Side-chain swaps in a nanobody against a Legionella histidine kinase response regulator

The target, a two-component sensor and regulator protein from Legionella or possibly one domain of it, had the sequence: MIIILVEDNPVNQSIMKKILESNVNNVLVKVIGNGEEAVKFFNNKANLHFNLIILDGNLGSKSINGPQVAEAIVKAEIDAPIALWTDDKVMIETMEEVFGRTLPHLDKSPINKTNIINVVKTILDPTTEPTTNRRMTY

The starting binder, a 118-residue nanobody, had the sequence: EVQLVESGGGLVQPGGSLRLSCTASGMDIELHVMGWYRQAPGNQRELAATIFPMGTTNYADSVKGRFTISRDKNTVYLQMNSLKPEDTAVYYCHLVDFDNKSPGKRYWGQGTQVTVSS

The predicted pose of the binder on its target:
Amino acid sequence: MIIILVEDNPVNQSIMKKILESNVNNVLVKVIGNGEEAVKFFNNKANLHFNLIILDGNLGSKSINGPQVAEAIVKAEIDAPIALWTDDKVMIETMEEVFGRTLPHLDKSPINKTNIINVVKTILDPTTEPTTNRRMTY
Amino acid sequence: EVQLVESGGGLVQPGGSLRLSCTASGMDIELHVMGWYRQAPGNQRELAATIFPMGTTNYADSVKGRFTISRDKNTVYLQMNSLKPEDTAVYYCHLVDFDNKSPGKRYWGQGTQVTVSS
Repeated sequence: MIIILVEDNPVNQSIMKKILESNVNNVLVKVIGNGEEAVKFFNNKANLHFNLIILDGNLGSKSINGPQVAEAIVKAEIDAPIALWTDDKVMIETMEEVFGRTLPHLDKSPINKTNIINVVKTILDPTTEPTTNRRMTY
Repeated sequence: EVQLVESGGGLVQPGGSLRLSCTASGMDIELHVMGWYRQAPGNQRELAATIFPMGTTNYADSVKGRFTISRDKNTVYLQMNSLKPEDTAVYYCHLVDFDNKSPGKRYWGQGTQVTVSS
């Protein structure tokens, strides 16, 4: 399984990658560390199959952050599940507006391993029972 | 200080058209999320249309196919066609700004009244 992690903070990159690799069987986690590279990657890889994209809101740029990466994903017609990894409510609302739907959320401050594992496993196997209240909530 | 100034509201008959404009000052808006919310009497403010930095647009279901949002430099437009009485509201221009170190923030204009009535 291939998970794309779009996250600019090296500590958050390492923590999430370790959580996923330790708890999801046969996973390859590809990390993209800035918004410019993420837009370029999705524009040039429209026929690639991803099992999940984990998208941060703030990517440390004045011009290309999560909303712009979301636009690139939509424009490339990539049909992969999306999970948002940010606690910024305005950023969540903005990115969900780009995708035109509510999306699963992953906790970041503080990072919640149980929340991440439950949401990610539910997305990757929709027949697995979810922890009913998350991942999506508002 | 960011200021958003709306214009183009007014009274129009059902089936008519209006074009709203919003001009931003104190900020270059080419790289920002911009759009229009509306608030009818007794209701909460609701999204009508949004334009994103890379040209993606989003519309509320109630206006889809009738409203068109566009942007030209520091001005965002809302073309409203086939207007209905239920489109009567105060229309607010909005801007979303993201700081690298702060939560995202929405800025609002003062609003412009749109009235659709016989």

The site combined helical target residues (P67, Q68, E71, V74, V90, M91, E93, T94 and E97 to F99) with loop residues (N58, S61 to N65, D88 and G100). Numbering runs sequentially along each chain and follows no antibody scheme. All structures and outcomes here are a model's predictions, plausible but never measured. Each trial made swaps in the best binder so far, called the parent. The first parent could not be placed reliably on the target.

1. T57I, in CDR2, was predicted to boost binding and became the parent. The isoleucine made no consistent contact with the target, so contacts do not explain the gain.

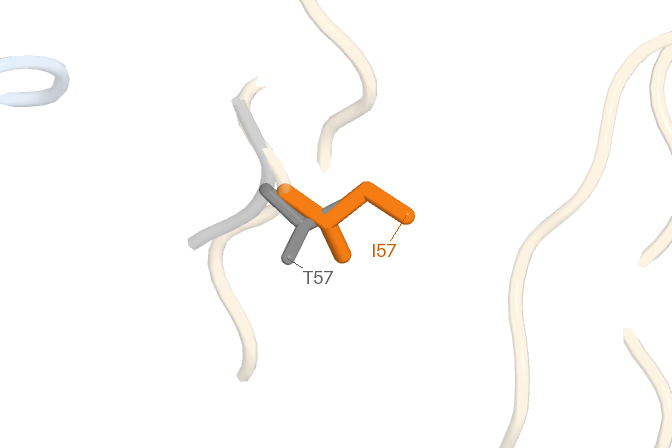
T57I, with the old side chain gray and the new one orange; target residues, blue in the close-ups, are too distant to be drawn here. In every panel, a dashed line is a polar contact in that particular model; some don't hold up in repeat predictions, and the text doesn't count them.

2. F98L, in CDR3, was predicted to improve binding and was kept. Phenylalanine had rested against target P67, V90, M91 and T94. Leucine retained P67 and M91 and added a backbone hydrogen bond to target N65. Binder F52 now reached target T94, while CDR3 lost backbone bonds to target N58 and D88. The smaller hydrophobic side chain may have let the loops settle differently.

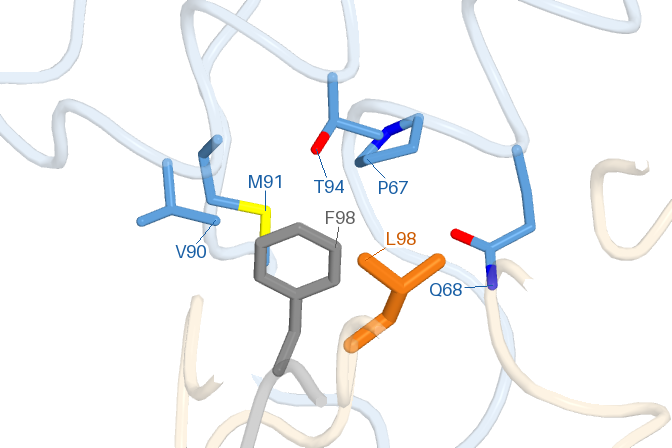
F98L beside target P67, Q68, V90, M91 and T94.

3. L31N, in CDR1, left predicted binding essentially unchanged and was not kept. Both residues lay against target S63. Asparagine added a backbone hydrogen bond to target Q68, perhaps offset by losing binder T50's bond to target E97 and binder D99's contact with target K62.

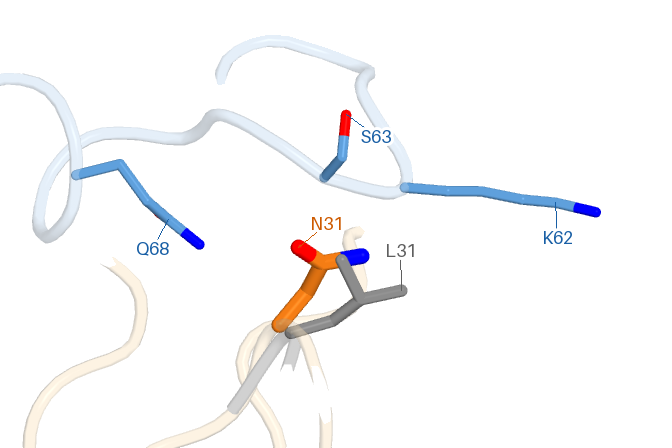
L31N beside target K62, S63 and Q68.

4. F52I+G55L+L98I was predicted to diminish binding severely and was discarded. In the parent, F52 had covered target E71, T94, E97 and V98, the G55 backbone had bonded to target E71, and L98 had met target P67 and M91. The variant had no reliable placement, and no single swap could be blamed.

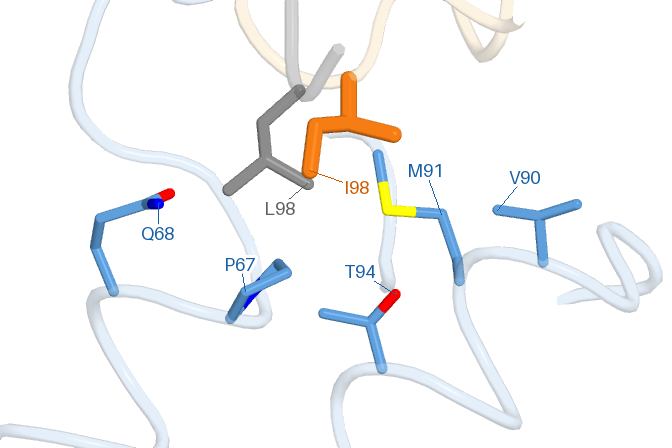
L98I beside target P67, Q68, V90, M91 and T94.

5. G55V, in CDR2, was predicted to impair binding, so glycine stayed. The backbone hydrogen bond to target E71 survived, and valine added no contact. The loop may need a backbone shape that glycine adopts more easily.

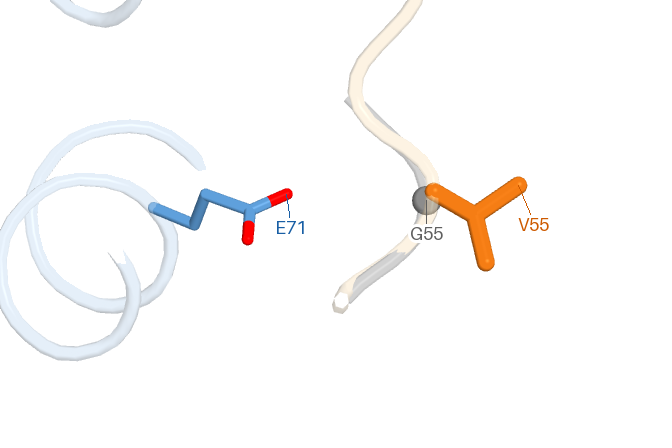
G55V beside target E71.

6. With G104A, in CDR3, binding was predicted to improve, giving a new parent. Glycine had only grazed target D88 and V90. Alanine packed against target V90 and M91 and restored the backbone bond to D88, although binder F52 lost target T94. A methyl group apparently suited this small hydrophobic patch.

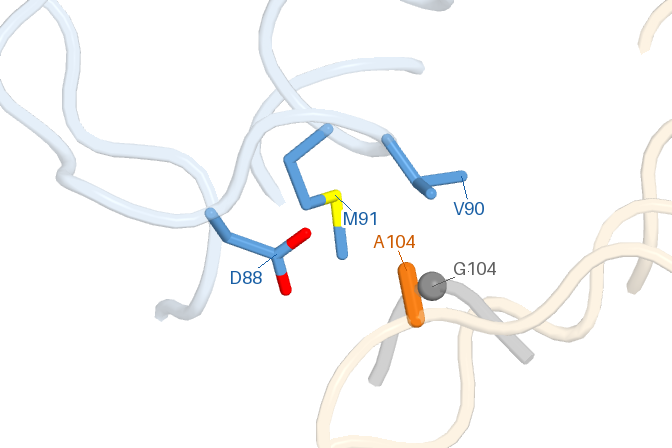
G104A beside target D88, V90 and M91.

7. N58F, in CDR2, was predicted to diminish binding sharply and was dropped. Asparagine had just brushed target E97, whereas phenylalanine lay against target G100. Binder T50 stopped packing against E97, and binder L47 began to. A ring unable to donate hydrogen bonds may have been a poor neighbour for this acidic spot.

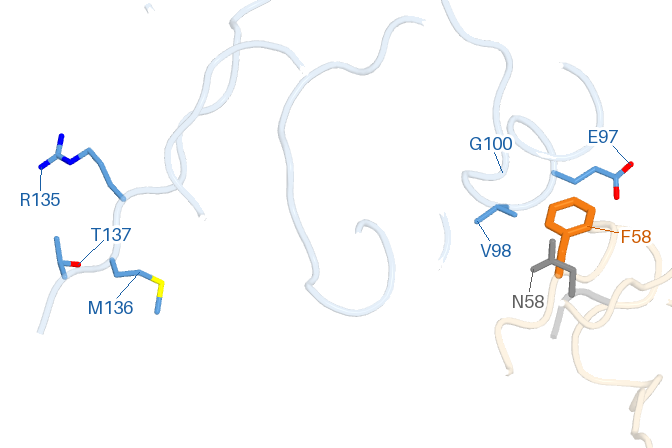
N58F beside target E97, V98, G100 and R135 to T137.

8. I57V made no appreciable difference to predicted binding, and isoleucine remained. Neither residue touched the target consistently, in keeping with an indirect role for this position.

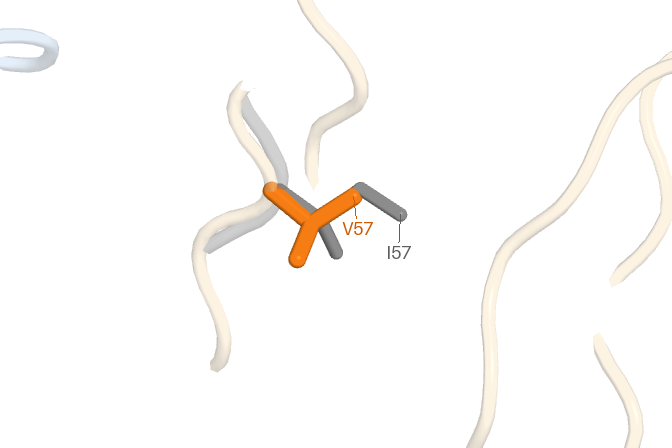
I57V, with no target residue near enough to be drawn.

9. Together, T50K+F52Y+T56K were predicted to impair binding, and the parent stood. K50 replaced threonine's hydrogen bond and packing at target E97 with a salt bridge, and Y52 hydrogen-bonded to the same glutamate. K56 reached target V98 and kept its backbone bond to target E71, but lost threonine's side-chain bond there. That loss may have mattered, though the swaps were not separated.

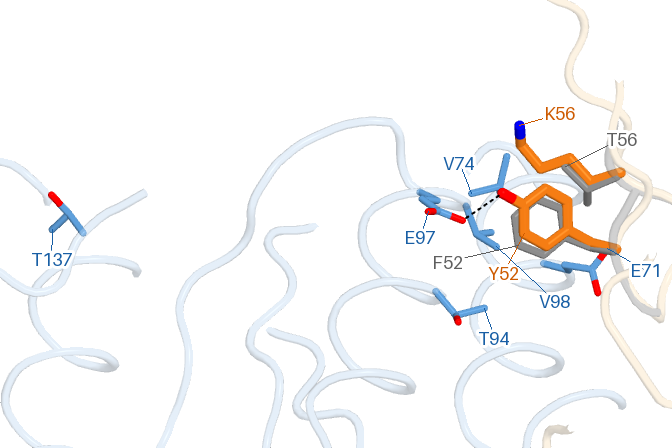
F52Y+T56K beside target E71, V74, T94, E97, V98 and T137.

10. F52M, in CDR2, was predicted to impair binding greatly and was set aside. Methionine kept the contacts with target E71, E97 and V98 and added T94, so the contacts alone do not explain the drop. A flat, rigid ring may fit between these helices better than a flexible chain.

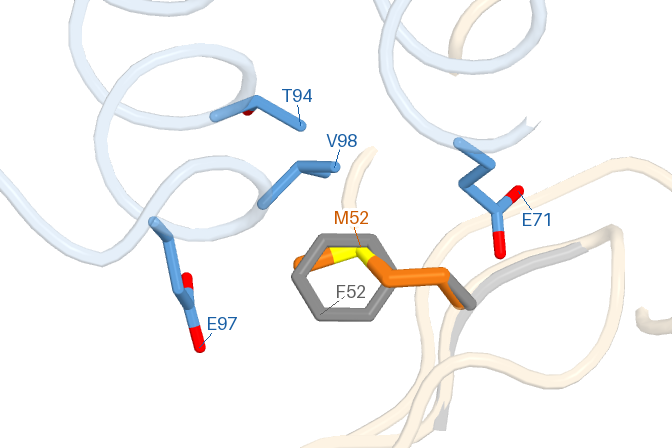
F52M beside target E71, T94, E97 and V98.

11. M54L+P103R was predicted to boost binding, and both swaps were carried forward. In CDR2, leucine gave up target V39 but kept the packing against target Q68 and E71 and the backbone bond to E71. In CDR3, proline had hardly reached target D88, whereas arginine lay against it and bonded to the backbone of target D87. A positive charge plausibly suited these aspartates, but neither swap was tested alone.

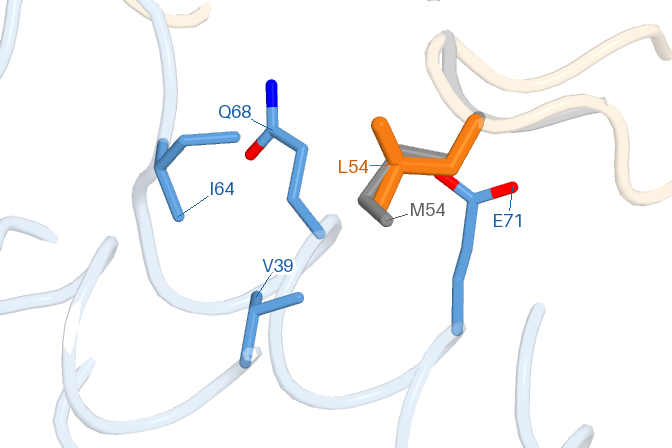
M54L beside target V39, I64, Q68 and E71.

12. For L31E+A104R, binding was predicted to diminish steeply, and the pair was rejected. E31 still touched target S63, but R104 lost alanine's hold on target D88, V90 and M91. Binder R103 also lost its contacts, and binder K105 replaced R106 against target V90. Arginine may have been too large for alanine's niche, though a cost from E31 could not be excluded.

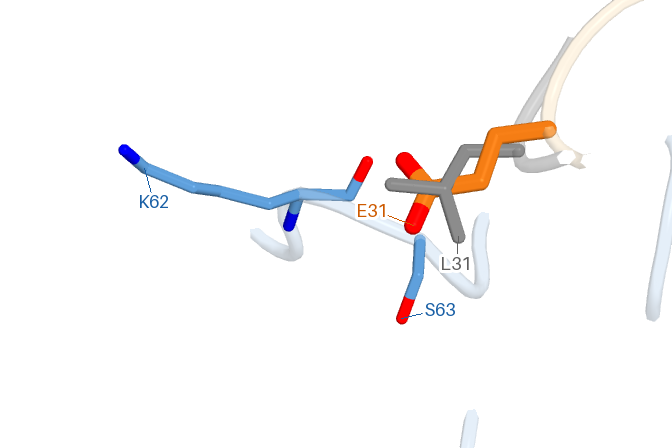
L31E beside target K62 and S63.

13. R103N+R106Y, both in CDR3, was predicted to impair binding heavily and was not retained. N103 lost arginine's contacts with target D87 and D88. Y106 stayed against target V90 but reduced the salt bridge with target E93 to a hydrogen bond, and binder A104 lost its contacts too. Removing two positive charges beside acidic residues may have loosened the loop.

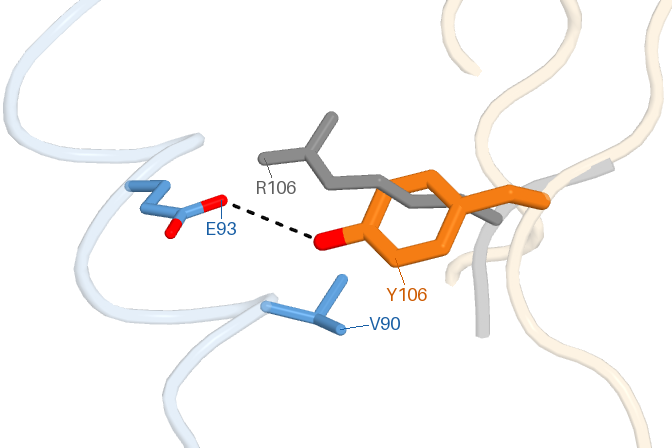
R106Y beside target V90 and E93.

14. F52D+D99E was predicted to diminish binding drastically and was discarded. F52 had lain across target E71, E97 and V98, and D99 against target K62, but the variant could not be placed with confidence. An aspartate between two target glutamates would probably be repelled, although D99E may also have contributed.

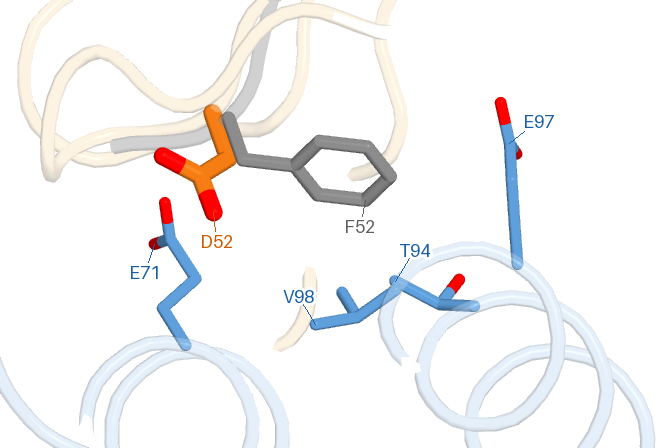
F52D, overlaid on the earlier design's pose, beside target E71, T94, E97 and V98.

15. Binding was predicted to improve with L31N+N58R+D99T, which became the parent. N31 stayed against target S63 and bonded to the backbone of target K62, and T99 touched K62 as aspartate had. Where asparagine had scarcely met target E97, R58 packed against it and bonded to the backbones of target E97 and V98. Binder F52 regained target T94. Arginine's hydrogen-bond donors plausibly suited this helix end, but its share of the gain was not isolated.

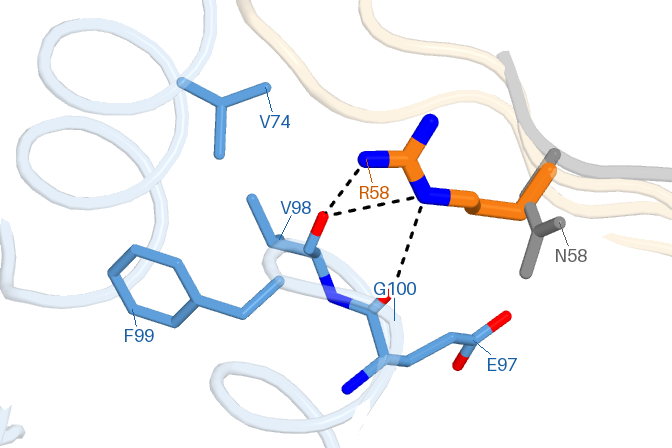
N58R beside target V74 and E97 to G100.

16. N100S, in CDR3, was predicted to leave binding much as it was, and asparagine was retained. Both residues bonded to target N58 through their backbone, which probably explains why the side chain mattered little.

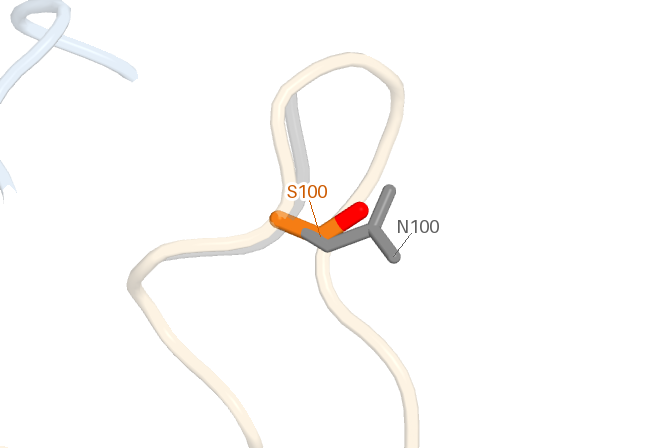
N100S, with no target residue near enough to be drawn.

17. L54F had no clear effect on predicted binding, so leucine stayed. Phenylalanine kept the contacts with target Q68 and E71 and added target V39 and I64, while binder R58 stopped packing against target E97. The position appeared to tolerate extra bulk without benefiting from it.

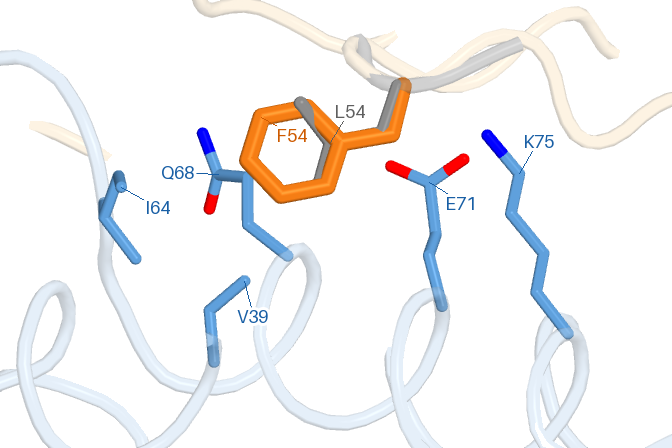
L54F beside target V39, I64, Q68, E71 and K75.

18. F52V+P53E, both in CDR2, was predicted to impair binding severely and was dropped. F52 had spanned target E71, T94, E97 and V98, and P53 had rested against target Q68; the variant had no dependable placement. Losing the ring, losing proline's rigidity or adding an acid near E71 could each have contributed.

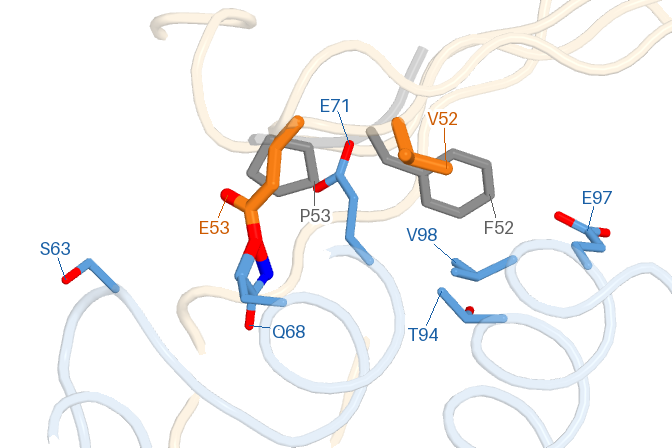
F52V+P53E beside target S63, Q68, E71, T94, E97 and V98.

The best design came from trial 15 and carried L31N+M54L+T57I+N58R+F98L+D99T+P103R+G104A. It had a confidently modelled interface and was predicted to bind far better than the start. Its sequence was: EVQLVESGGGLVQPGGSLRLSCTASGMDIENHVMGWYRQAPGNQRELAATIFPLGTIRYADSVKGRFTISRDKNTVYLQMNSLKPEDTAVYYCHLVDLTNKSRAKRYWGQGTQVTVSS

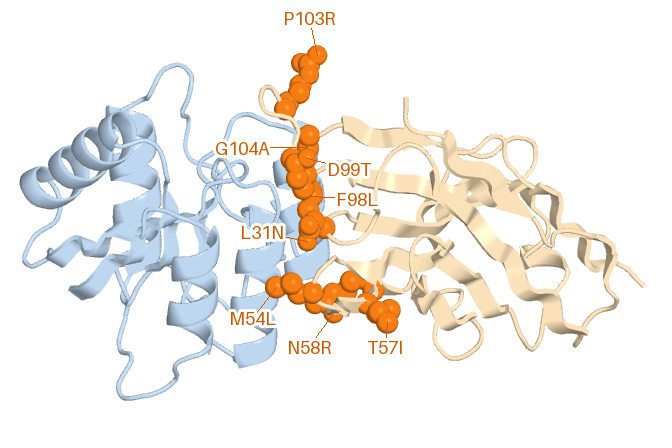
The final complex, with the target pale blue, the binder pale orange and side chains that differ from the start as orange spheres.

Against this target, the predictions favored a CDR2 anchored on target E71 and E97. Binder position 52 did best as phenylalanine, lying across those glutamates and target T94 and V98; every variant that replaced it fared worse, though only methionine was tried alone. The backbone of binder residues 54 to 56 bonded to target E71, with leucine or phenylalanine accepted at 54 and glycine preferred at 55. The best design also used binder T56 to bond to target E71, and binder T50 and R58 to engage target E97. Isoleucine or valine served at 57 without steady contact.

In CDR3, the predictions favored modest hydrophobic side chains, leucine at 98 and alanine at 104, against target P67, V90 and M91. Binder R106 paired with target E93, and binder residues 100 and 101 held target N58 through their backbone. Support for R103 was weaker, as it arrived with another swap and showed no steady contact in the final model. The swaps to avoid were methionine at 52, valine at 55 and phenylalanine at 58. Combined trials also argued, less firmly, against small or acidic residues at 52, a bulky residue at 104 and removing both CDR3 arginines.